# Designing a nanobody against a plasmid stabilization system protein

The target was a plasmid stabilization system protein from Methanomicrobiaceae, possibly a single domain of it.

Target sequence: MAFRLSYSSSARHALKKIPREISLRLVSELKSLAEEKDPAFFLKNLHGFDNPPLYSLRIGRYRAVMSVLDDVMIIHVIEIGHRSSVYRRF

Starting nanobody, numbered sequentially along the chain: QVKLEESGGGLVQAGGSLRLSCAASGSVSSIQSMGWFRQAPGKEREFVADIFSRTGGIYYADSVKGRFTIYRDNYKNTVYLQMNSLKPEDTAVYYCNAELYRTDDDYWGQGTQVTVSS

This is the structural model for those sequences.
Amino acid sequence: MAFRLSYSSSARHALKKIPREISLRLVSELKSLAEEKDPAFFLKNLHGFDNPPLYSLRIGRYRAVMSVLDDVMIIHVIEIGHRSSVYRRF
Amino acid sequence: QVKLEESGGGLVQAGGSLRLSCAASGSVSSIQSMGWFRQAPGKEREFVADIFSRTGGIYYADSVKGRFTIYRDNYKNTVYLQMNSLKPEDTAVYYCNAELYRTDDDYWGQGTQVTVSS
Repeated sequence: MAFRLSYSSSARHALKKIPREISLRLVSELKSLAEEKDPAFFLKNLHGFDNPPLYSLRIGRYRAVMSVLDDVMIIHVIEIGHRSSVYRRF
Repeated sequence: QVKLEESGGGLVQAGGSLRLSCAASGSVSSIQSMGWFRQAPGKEREFVADIFSRTGGIYYADSVKGRFTIYRDNYKNTVYLQMNSLKPEDTAVYYCNAELYRTDDDYWGQGTQVTVSS
């Protein structure tokens, strides 16, 4: 059963601003992950988050941070991969 | 761990062709994408092309579209870059890169020199 893929307003905004070639890769890979039985298997578990657990997908210098719960993948943030804004937000 | 071994670089005249190869070994099932970056003297390393393991998605930098073709052989652990219509501005060290699932770790080859003379 596929996951429903949802983007936060922040993530949608970022997809418009980051290099087009990165956004195309991210969207393509995220859509494919949403069709997996266990998307988290392919994702990095982010330390310090367990309610809910957060995961990331990295492509180049960018990462998409998401939760994977109850047949929904929510893309919360898309940012440069070594930035710490995730930890300030969550 | 993943190890990457490049080959196929060299000297070629403008308008010529070269094919680069990158063979991956080690934990190859962990590879999310394989591809090529290049770095000319005095410039930052720049993306050239990559191919994704799960989706088969192929992506190119605008500067090489229509001239370069990335592809994977039947054995899946070797990626090729066919470079046609080469120009002097393609002169660079070309690096194979692998990005892995579940981690921020990248793996890089040692680089292979491509020199395009006019």

All structures and outcomes were computed, and none was measured experimentally.

## Round 1

Mutating binder Thr55 to Pro and Asp104 to Ser greatly reduced predicted binding. In CDR2, proline lost threonine's hydrogen bond to target Glu29. In CDR3, serine exchanged aspartate's salt bridges with target Lys44 and Arg58 for contacts with Asn45 and His47. Either loss could have been responsible, and the starting design remained the baseline.

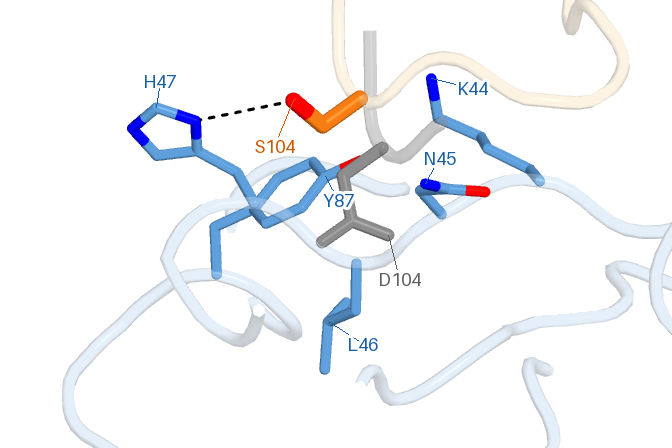
Asp104 to Ser near target Lys44, Asn45 and His47, with the old side chain gray, the new one orange and target residues blue. In every panel, a dashed line is a polar contact in that particular model; the discussion ignores those that don't recur across predictions.

## Round 2

With Met34 to Val in CDR1 and Leu100 to Met in CDR3, the binder ranked better, and both mutations entered the baseline. Position 34 had no stable target contact before or after, and Met100 only grazed target Lys44. Binder Asp104 gained a backbone hydrogen bond with target Asn45, so the benefit may have been indirect.

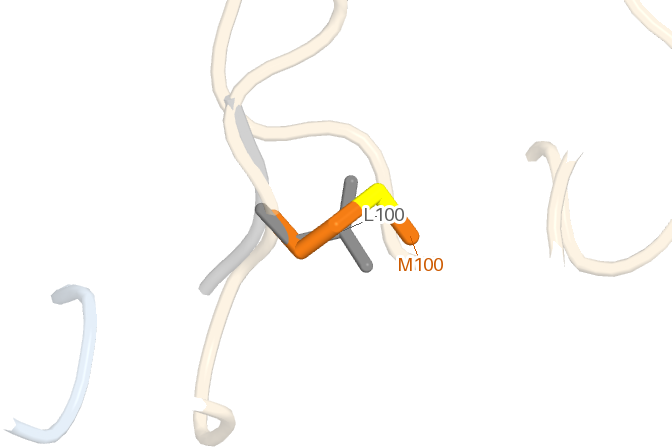
Leu100 to Met, with no target residue near enough to show.

## Round 3

Computed binding went down sharply with Gly57 to Gln and Ile58 to Tyr in CDR2. Both original residues had lightly touched target Arg25; glutamine now brushed target Ser28, and tyrosine found no lasting partner. The binder shifted, perhaps to accommodate the added bulk.

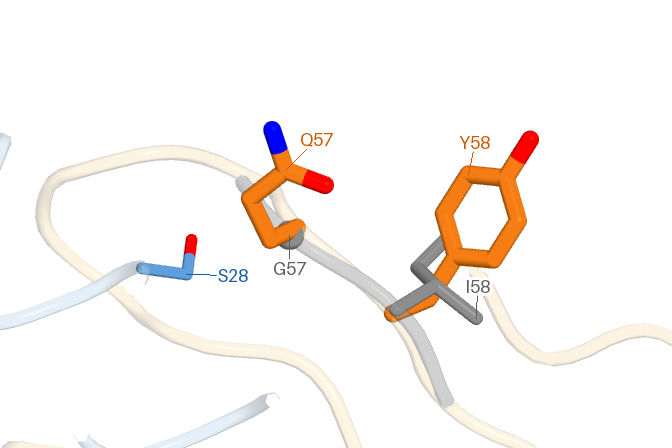
Gly57 to Gln and Ile58 to Tyr, with target Ser28.

## Round 4

Changing binder Asp104 to His left predicted binding essentially unchanged, and the baseline stood. Aspartate had contacted target Asn45, Leu46 and His47 and formed a salt bridge with Arg83. In a different pose, histidine lay against target Lys44, Ser56 and Arg58, where new hydrogen bonds may have compensated.

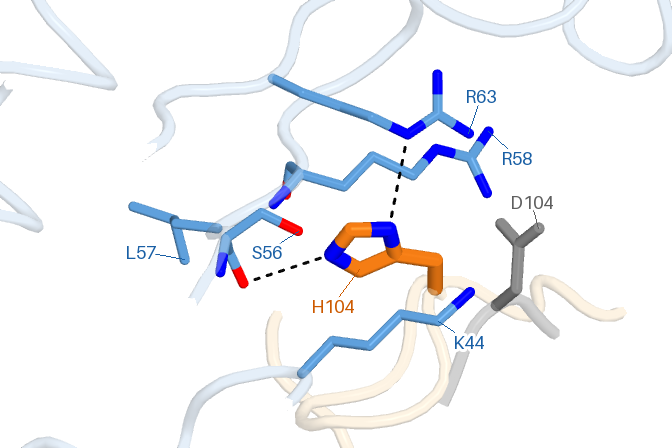
Asp104 to His, with target Lys44, Ser56 and Arg58.

## Round 5

Arg54 to Glu and Tyr59 to Ala, both in CDR2, made the design far less likely to bind, by the model. No reliable pose emerged. Arginine had formed salt bridges with target Glu29 and Glu36, which would probably repel glutamate. Alanine also removed a ring that had rested on target Glu21, Ile22, Ile59 and Gly60, so the blame could not be divided.

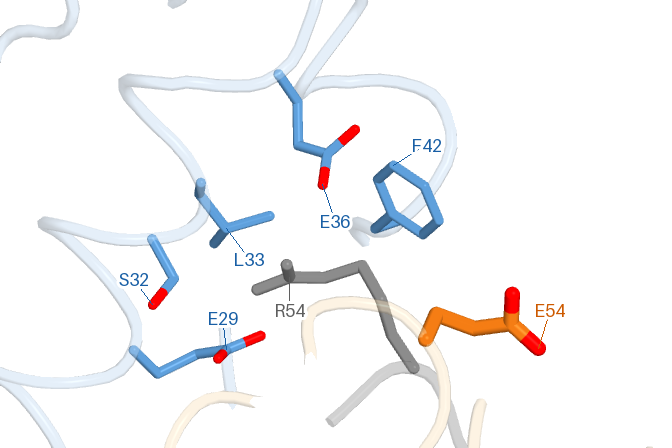
Arg54 to Glu, with target Glu29, Ser32 and Glu36.

## Round 6

The binder ranked worse with Gly57 to Lys alone. Glycine had only skimmed target Arg25 and Glu29, whereas lysine hydrogen-bonded to target Ser28. However, the pose moved, and binder Phe47 and Asp50 lost their contacts with target Gly60. Together with round 3, this suggested that long side chains fitted poorly here.

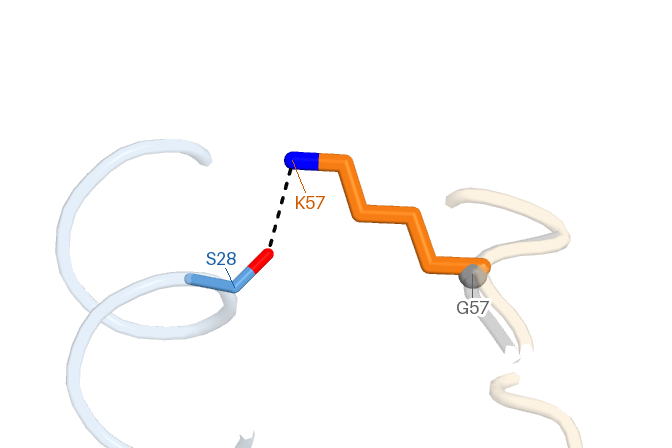
Gly57 to Lys, with target Ser28.

## Round 7

Replacing Arg102 with Asn in CDR3 strongly reduced predicted binding. Asparagine preserved the packing against target Phe41 and the backbone pairing with Leu43, and added a hydrogen bond to the Phe41 backbone. The bond to target Asn45 disappeared, but these small differences hardly explained so large a drop.

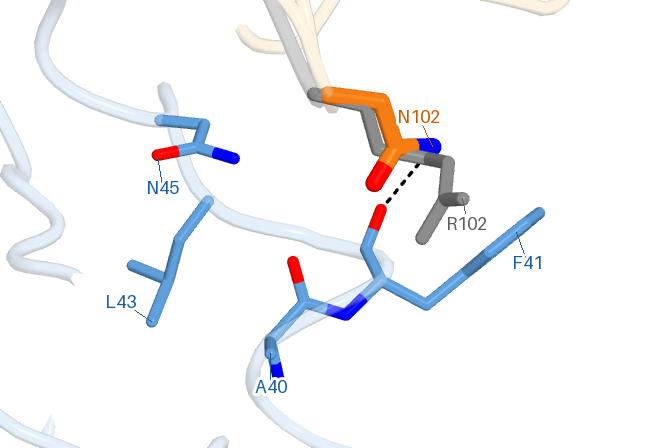
Arg102 to Asn, with target Phe41, Leu43 and Asn45.

## Round 8

A binder carrying Thr55 to Lys and Asp104 to Leu ranked far worse and could not be placed with confidence. Threonine's hydroxyl had suited target Glu29, while aspartate's charge had complemented target Arg83. Since histidine had been tolerated at 104, losing that charge seemed an incomplete explanation.

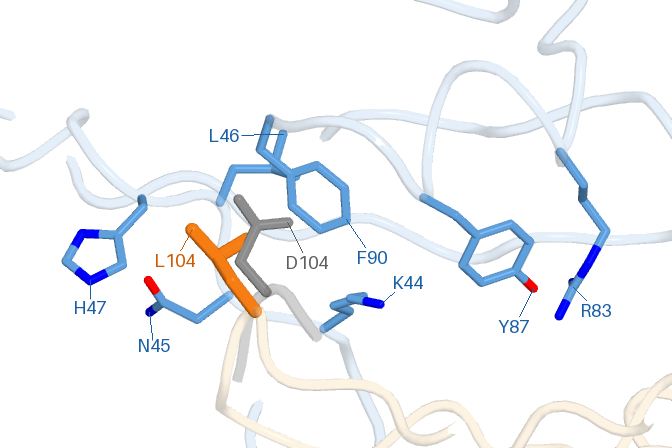
Asp104 to Leu, with target Asn45, His47 and Arg83.

## Round 9

After Ser33 to Thr in CDR1 and Asn97 to Leu in CDR3, computed binding fell steeply. Serine had grazed target Arg58 and asparagine had hydrogen-bonded to it. Neither replacement held a contact, and the binder shifted. Leucine's side chain cannot accept a hydrogen bond, a plausible cause that this pair did not isolate.

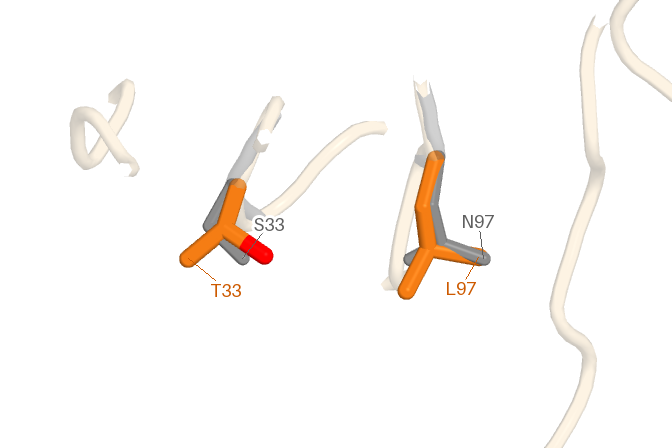
Ser33 to Thr and Asn97 to Leu, with no target residue in drawing range.

## Round 10

Glu99 to Arg in CDR3 made binding much less likely, by the model. Glutamate had formed salt bridges with target Lys44, Arg58 and Arg63. Arginine instead brought a positive charge close to target Arg58, and the resulting repulsion probably drove the accompanying shift in pose.

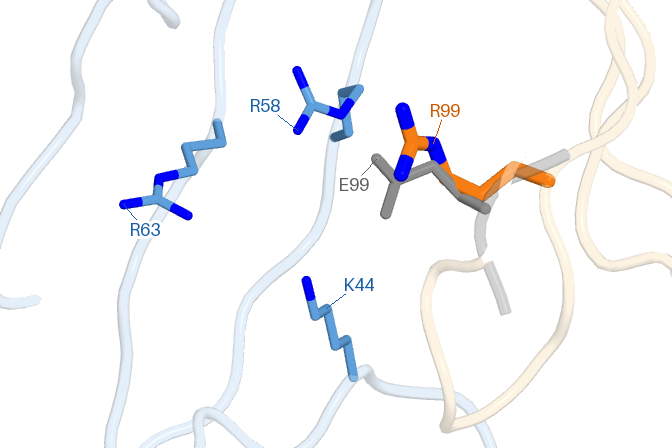
Glu99 to Arg, with target Lys44, Arg58 and Arg63.

## Round 11

Binder mutations Ile58 to Leu and Arg102 to Lys reduced predicted binding. Leucine stayed at the fringe of target Arg25. Lysine retained the contacts with target Phe41 and Leu43, but both it and binder Thr103 lost backbone hydrogen bonds to target Asn45, possibly loosening CDR3.

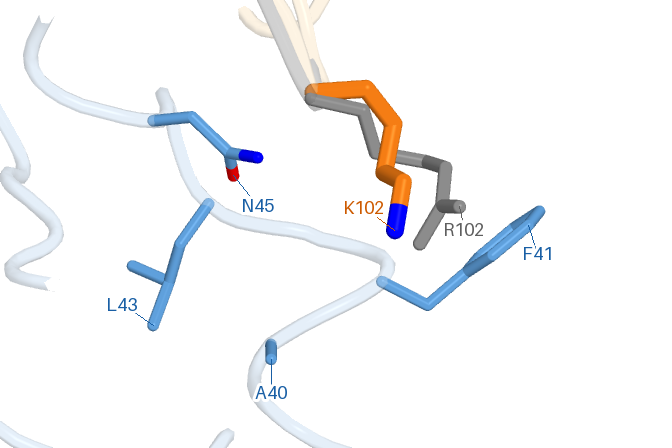
Arg102 to Lys, with target Phe41, Leu43 and Asn45.

## Round 12

Combining Tyr101 to Val with Arg102 to Lys in CDR3 left the ranking about the same, and neither was kept. Like tyrosine, valine lay against target Phe42, and it also reached Leu43. This time lysine preserved the backbone bond to target Asn45, suggesting that it could stand in for arginine in some settings.

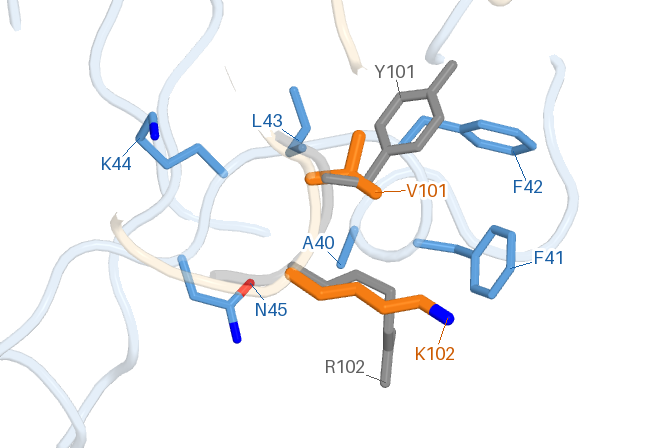
Tyr101 to Val and Arg102 to Lys, with target Phe41, Phe42, Leu43 and Asn45.

## Round 13

Asp50 to Phe in CDR2 sent computed binding far down. Aspartate had hydrogen-bonded to the backbone of target Gly60, whereas the ring settled against target Arg25 in a shifted pose. The new packing apparently could not replace a small polar anchor.

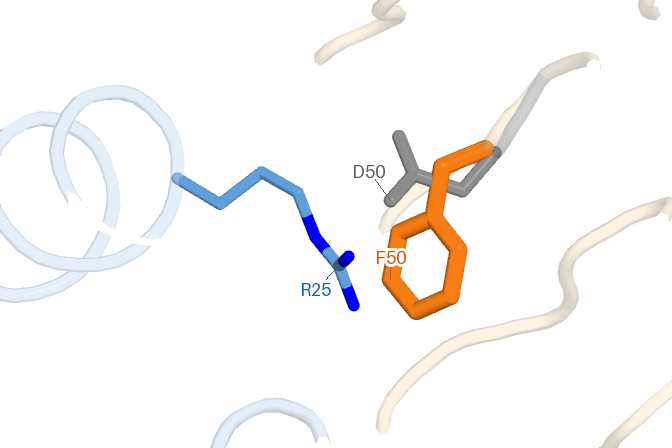
Asp50 to Phe, with target Arg25.

## Round 14

Mutating Gly35 to Ala in CDR1 made little difference to predicted binding, so the baseline kept glycine. Both residues made only marginal contact with target Arg58. The methyl group seemed tolerated, although binder Asp104 lost its backbone bond with target Asn45.

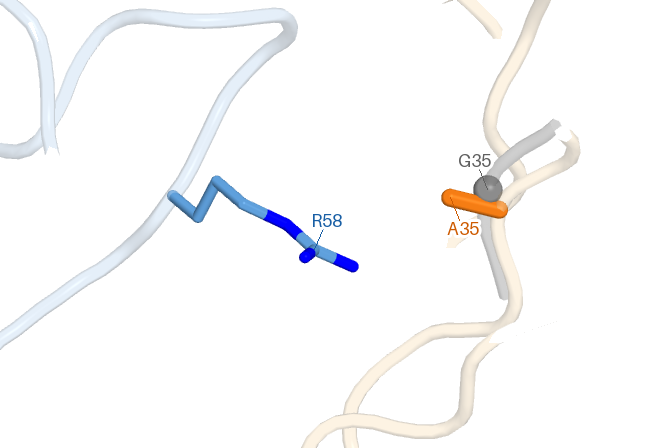
Gly35 to Ala, with target Arg58.

## Round 15

With Thr55 to Val and Tyr101 to Asn, the binder ranked much worse. Asparagine maintained the packing against target Phe42. Valine resembles threonine in shape but lacks its hydroxyl, and it lost the hydrogen bond to target Glu29. That loss was a likely contributor, though it was not tested alone.

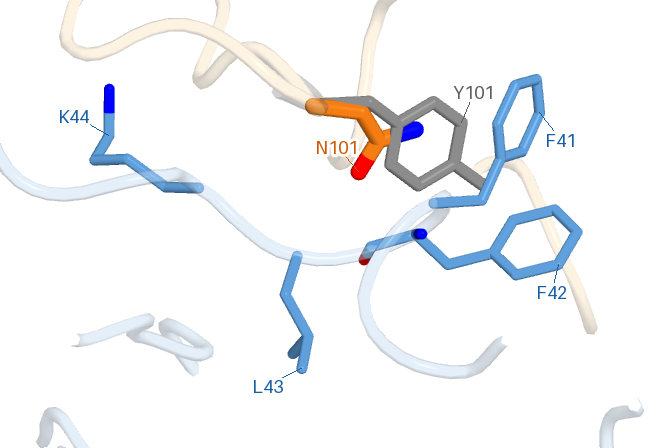
Tyr101 to Asn, with target Phe41, Phe42 and Leu43.

## Round 16

Met100 to Gln and Arg102 to Tyr in CDR3 greatly reduced predicted binding. Position 100 still only brushed target Lys44, while tyrosine held on to target Phe41 and Leu43 but lost the bond to Asn45. As in round 7, removing the positive charge at 102 may have mattered, although arginine had shown no salt bridge.

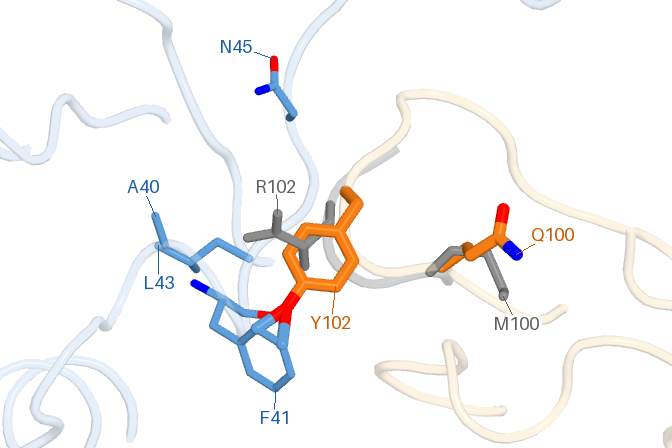
Met100 to Gln and Arg102 to Tyr, with target Phe41, Leu43 and Asn45.

## Round 17

Arg54 to Val and Gly56 to Glu in CDR2 left the design far less likely to bind, by the model, and without a dependable pose. Valine lacked the reach and charge with which arginine had engaged target Glu29 and Glu36. Gly56 had made no stable contact, but an acid there may have added repulsion.

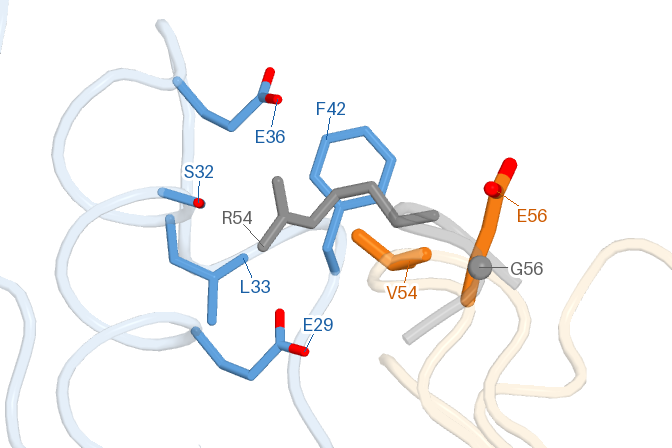
Arg54 to Val and Gly56 to Glu, with target Glu29, Glu36 and Phe42.

## Round 18

Binder mutations Ile58 to Thr and Tyr101 to Gln improved predicted binding, and both joined the baseline. Their own contacts changed little: position 58 still grazed target Arg25, and 101 still rested on target Phe42. Binder Gln32, however, gained packing against target Leu57 and hydrogen bonds to the backbone of Ser56 and Arg58. Similar gains had appeared in rounds 12 and 15, so they did not fully explain the improvement.

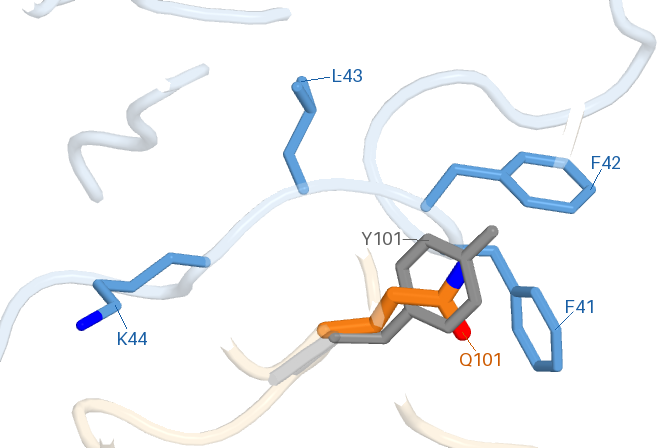
Tyr101 to Gln, with target Phe41, Phe42 and Leu43.

## Round 19

With Phe52 to Leu in CDR2, computed binding went up, and the mutation was kept. Leucine retained the packing against target Glu29 and Ile59 but gave up Leu57 and Arg58. Binder Asp50 gained a salt bridge with target Arg58, and binder Phe47 reached target Arg61. The smaller side chain may have let these residues settle closer, outweighing losses such as the salt bridge between binder Arg54 and target Glu29.

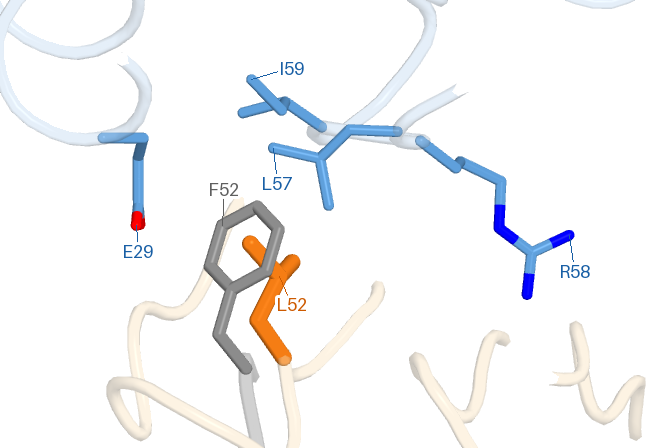
Phe52 to Leu, with target Glu29, Leu57, Arg58 and Ile59.

## The resulting design

The best design came from round 19 and ranked far better than the start, with a confidently predicted interface. It carried Met34 to Val, Phe52 to Leu, Ile58 to Thr, Leu100 to Met and Tyr101 to Gln.

Final sequence: QVKLEESGGGLVQAGGSLRLSCAASGSVSSIQSVGWFRQAPGKEREFVADILSRTGGTYYADSVKGRFTIYRDNYKNTVYLQMNSLKPEDTAVYYCNAEMQRTDDDYWGQGTQVTVSS

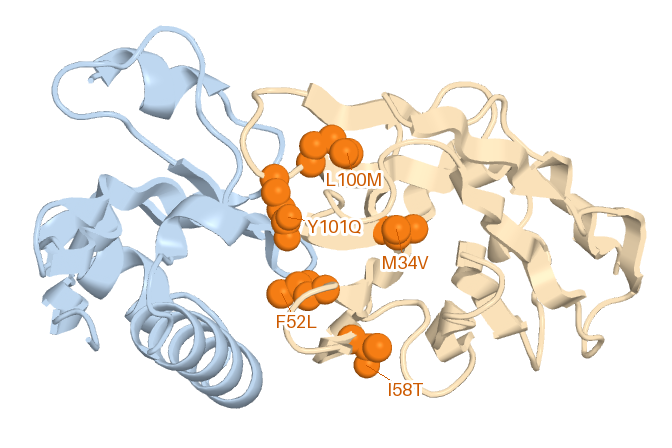
The final complex, with the target pale blue, the binder pale orange and side chains that differ from the start as orange spheres.

## What the target wanted from a binder

The predictions favored complementary charges on two patches. Binder Glu99 faced target Lys44, Arg58 and Arg63, with binder Asp50 and Asn97 also engaging Arg58. At the acidic patch of target Glu29 and Glu36, they favored a long, positive Arg54 and a hydroxyl-bearing Thr55 in the binder, although both were only changed in pairs.

CDR3 paired with the backbone of target Leu43 and Asn45. It fared best with arginine at 102, or lysine in one setting, while 101 accepted valine or glutamine against target Phe42 and 104 tolerated histidine. In CDR2, the predictions preferred leucine to phenylalanine at 52, beside target Ile59, and glycine at 57.

They disfavored reversing the binder's charge at 54 or 99, losing the hydroxyl at 55, an aromatic ring at 50, long side chains at 57, and asparagine or tyrosine at 102.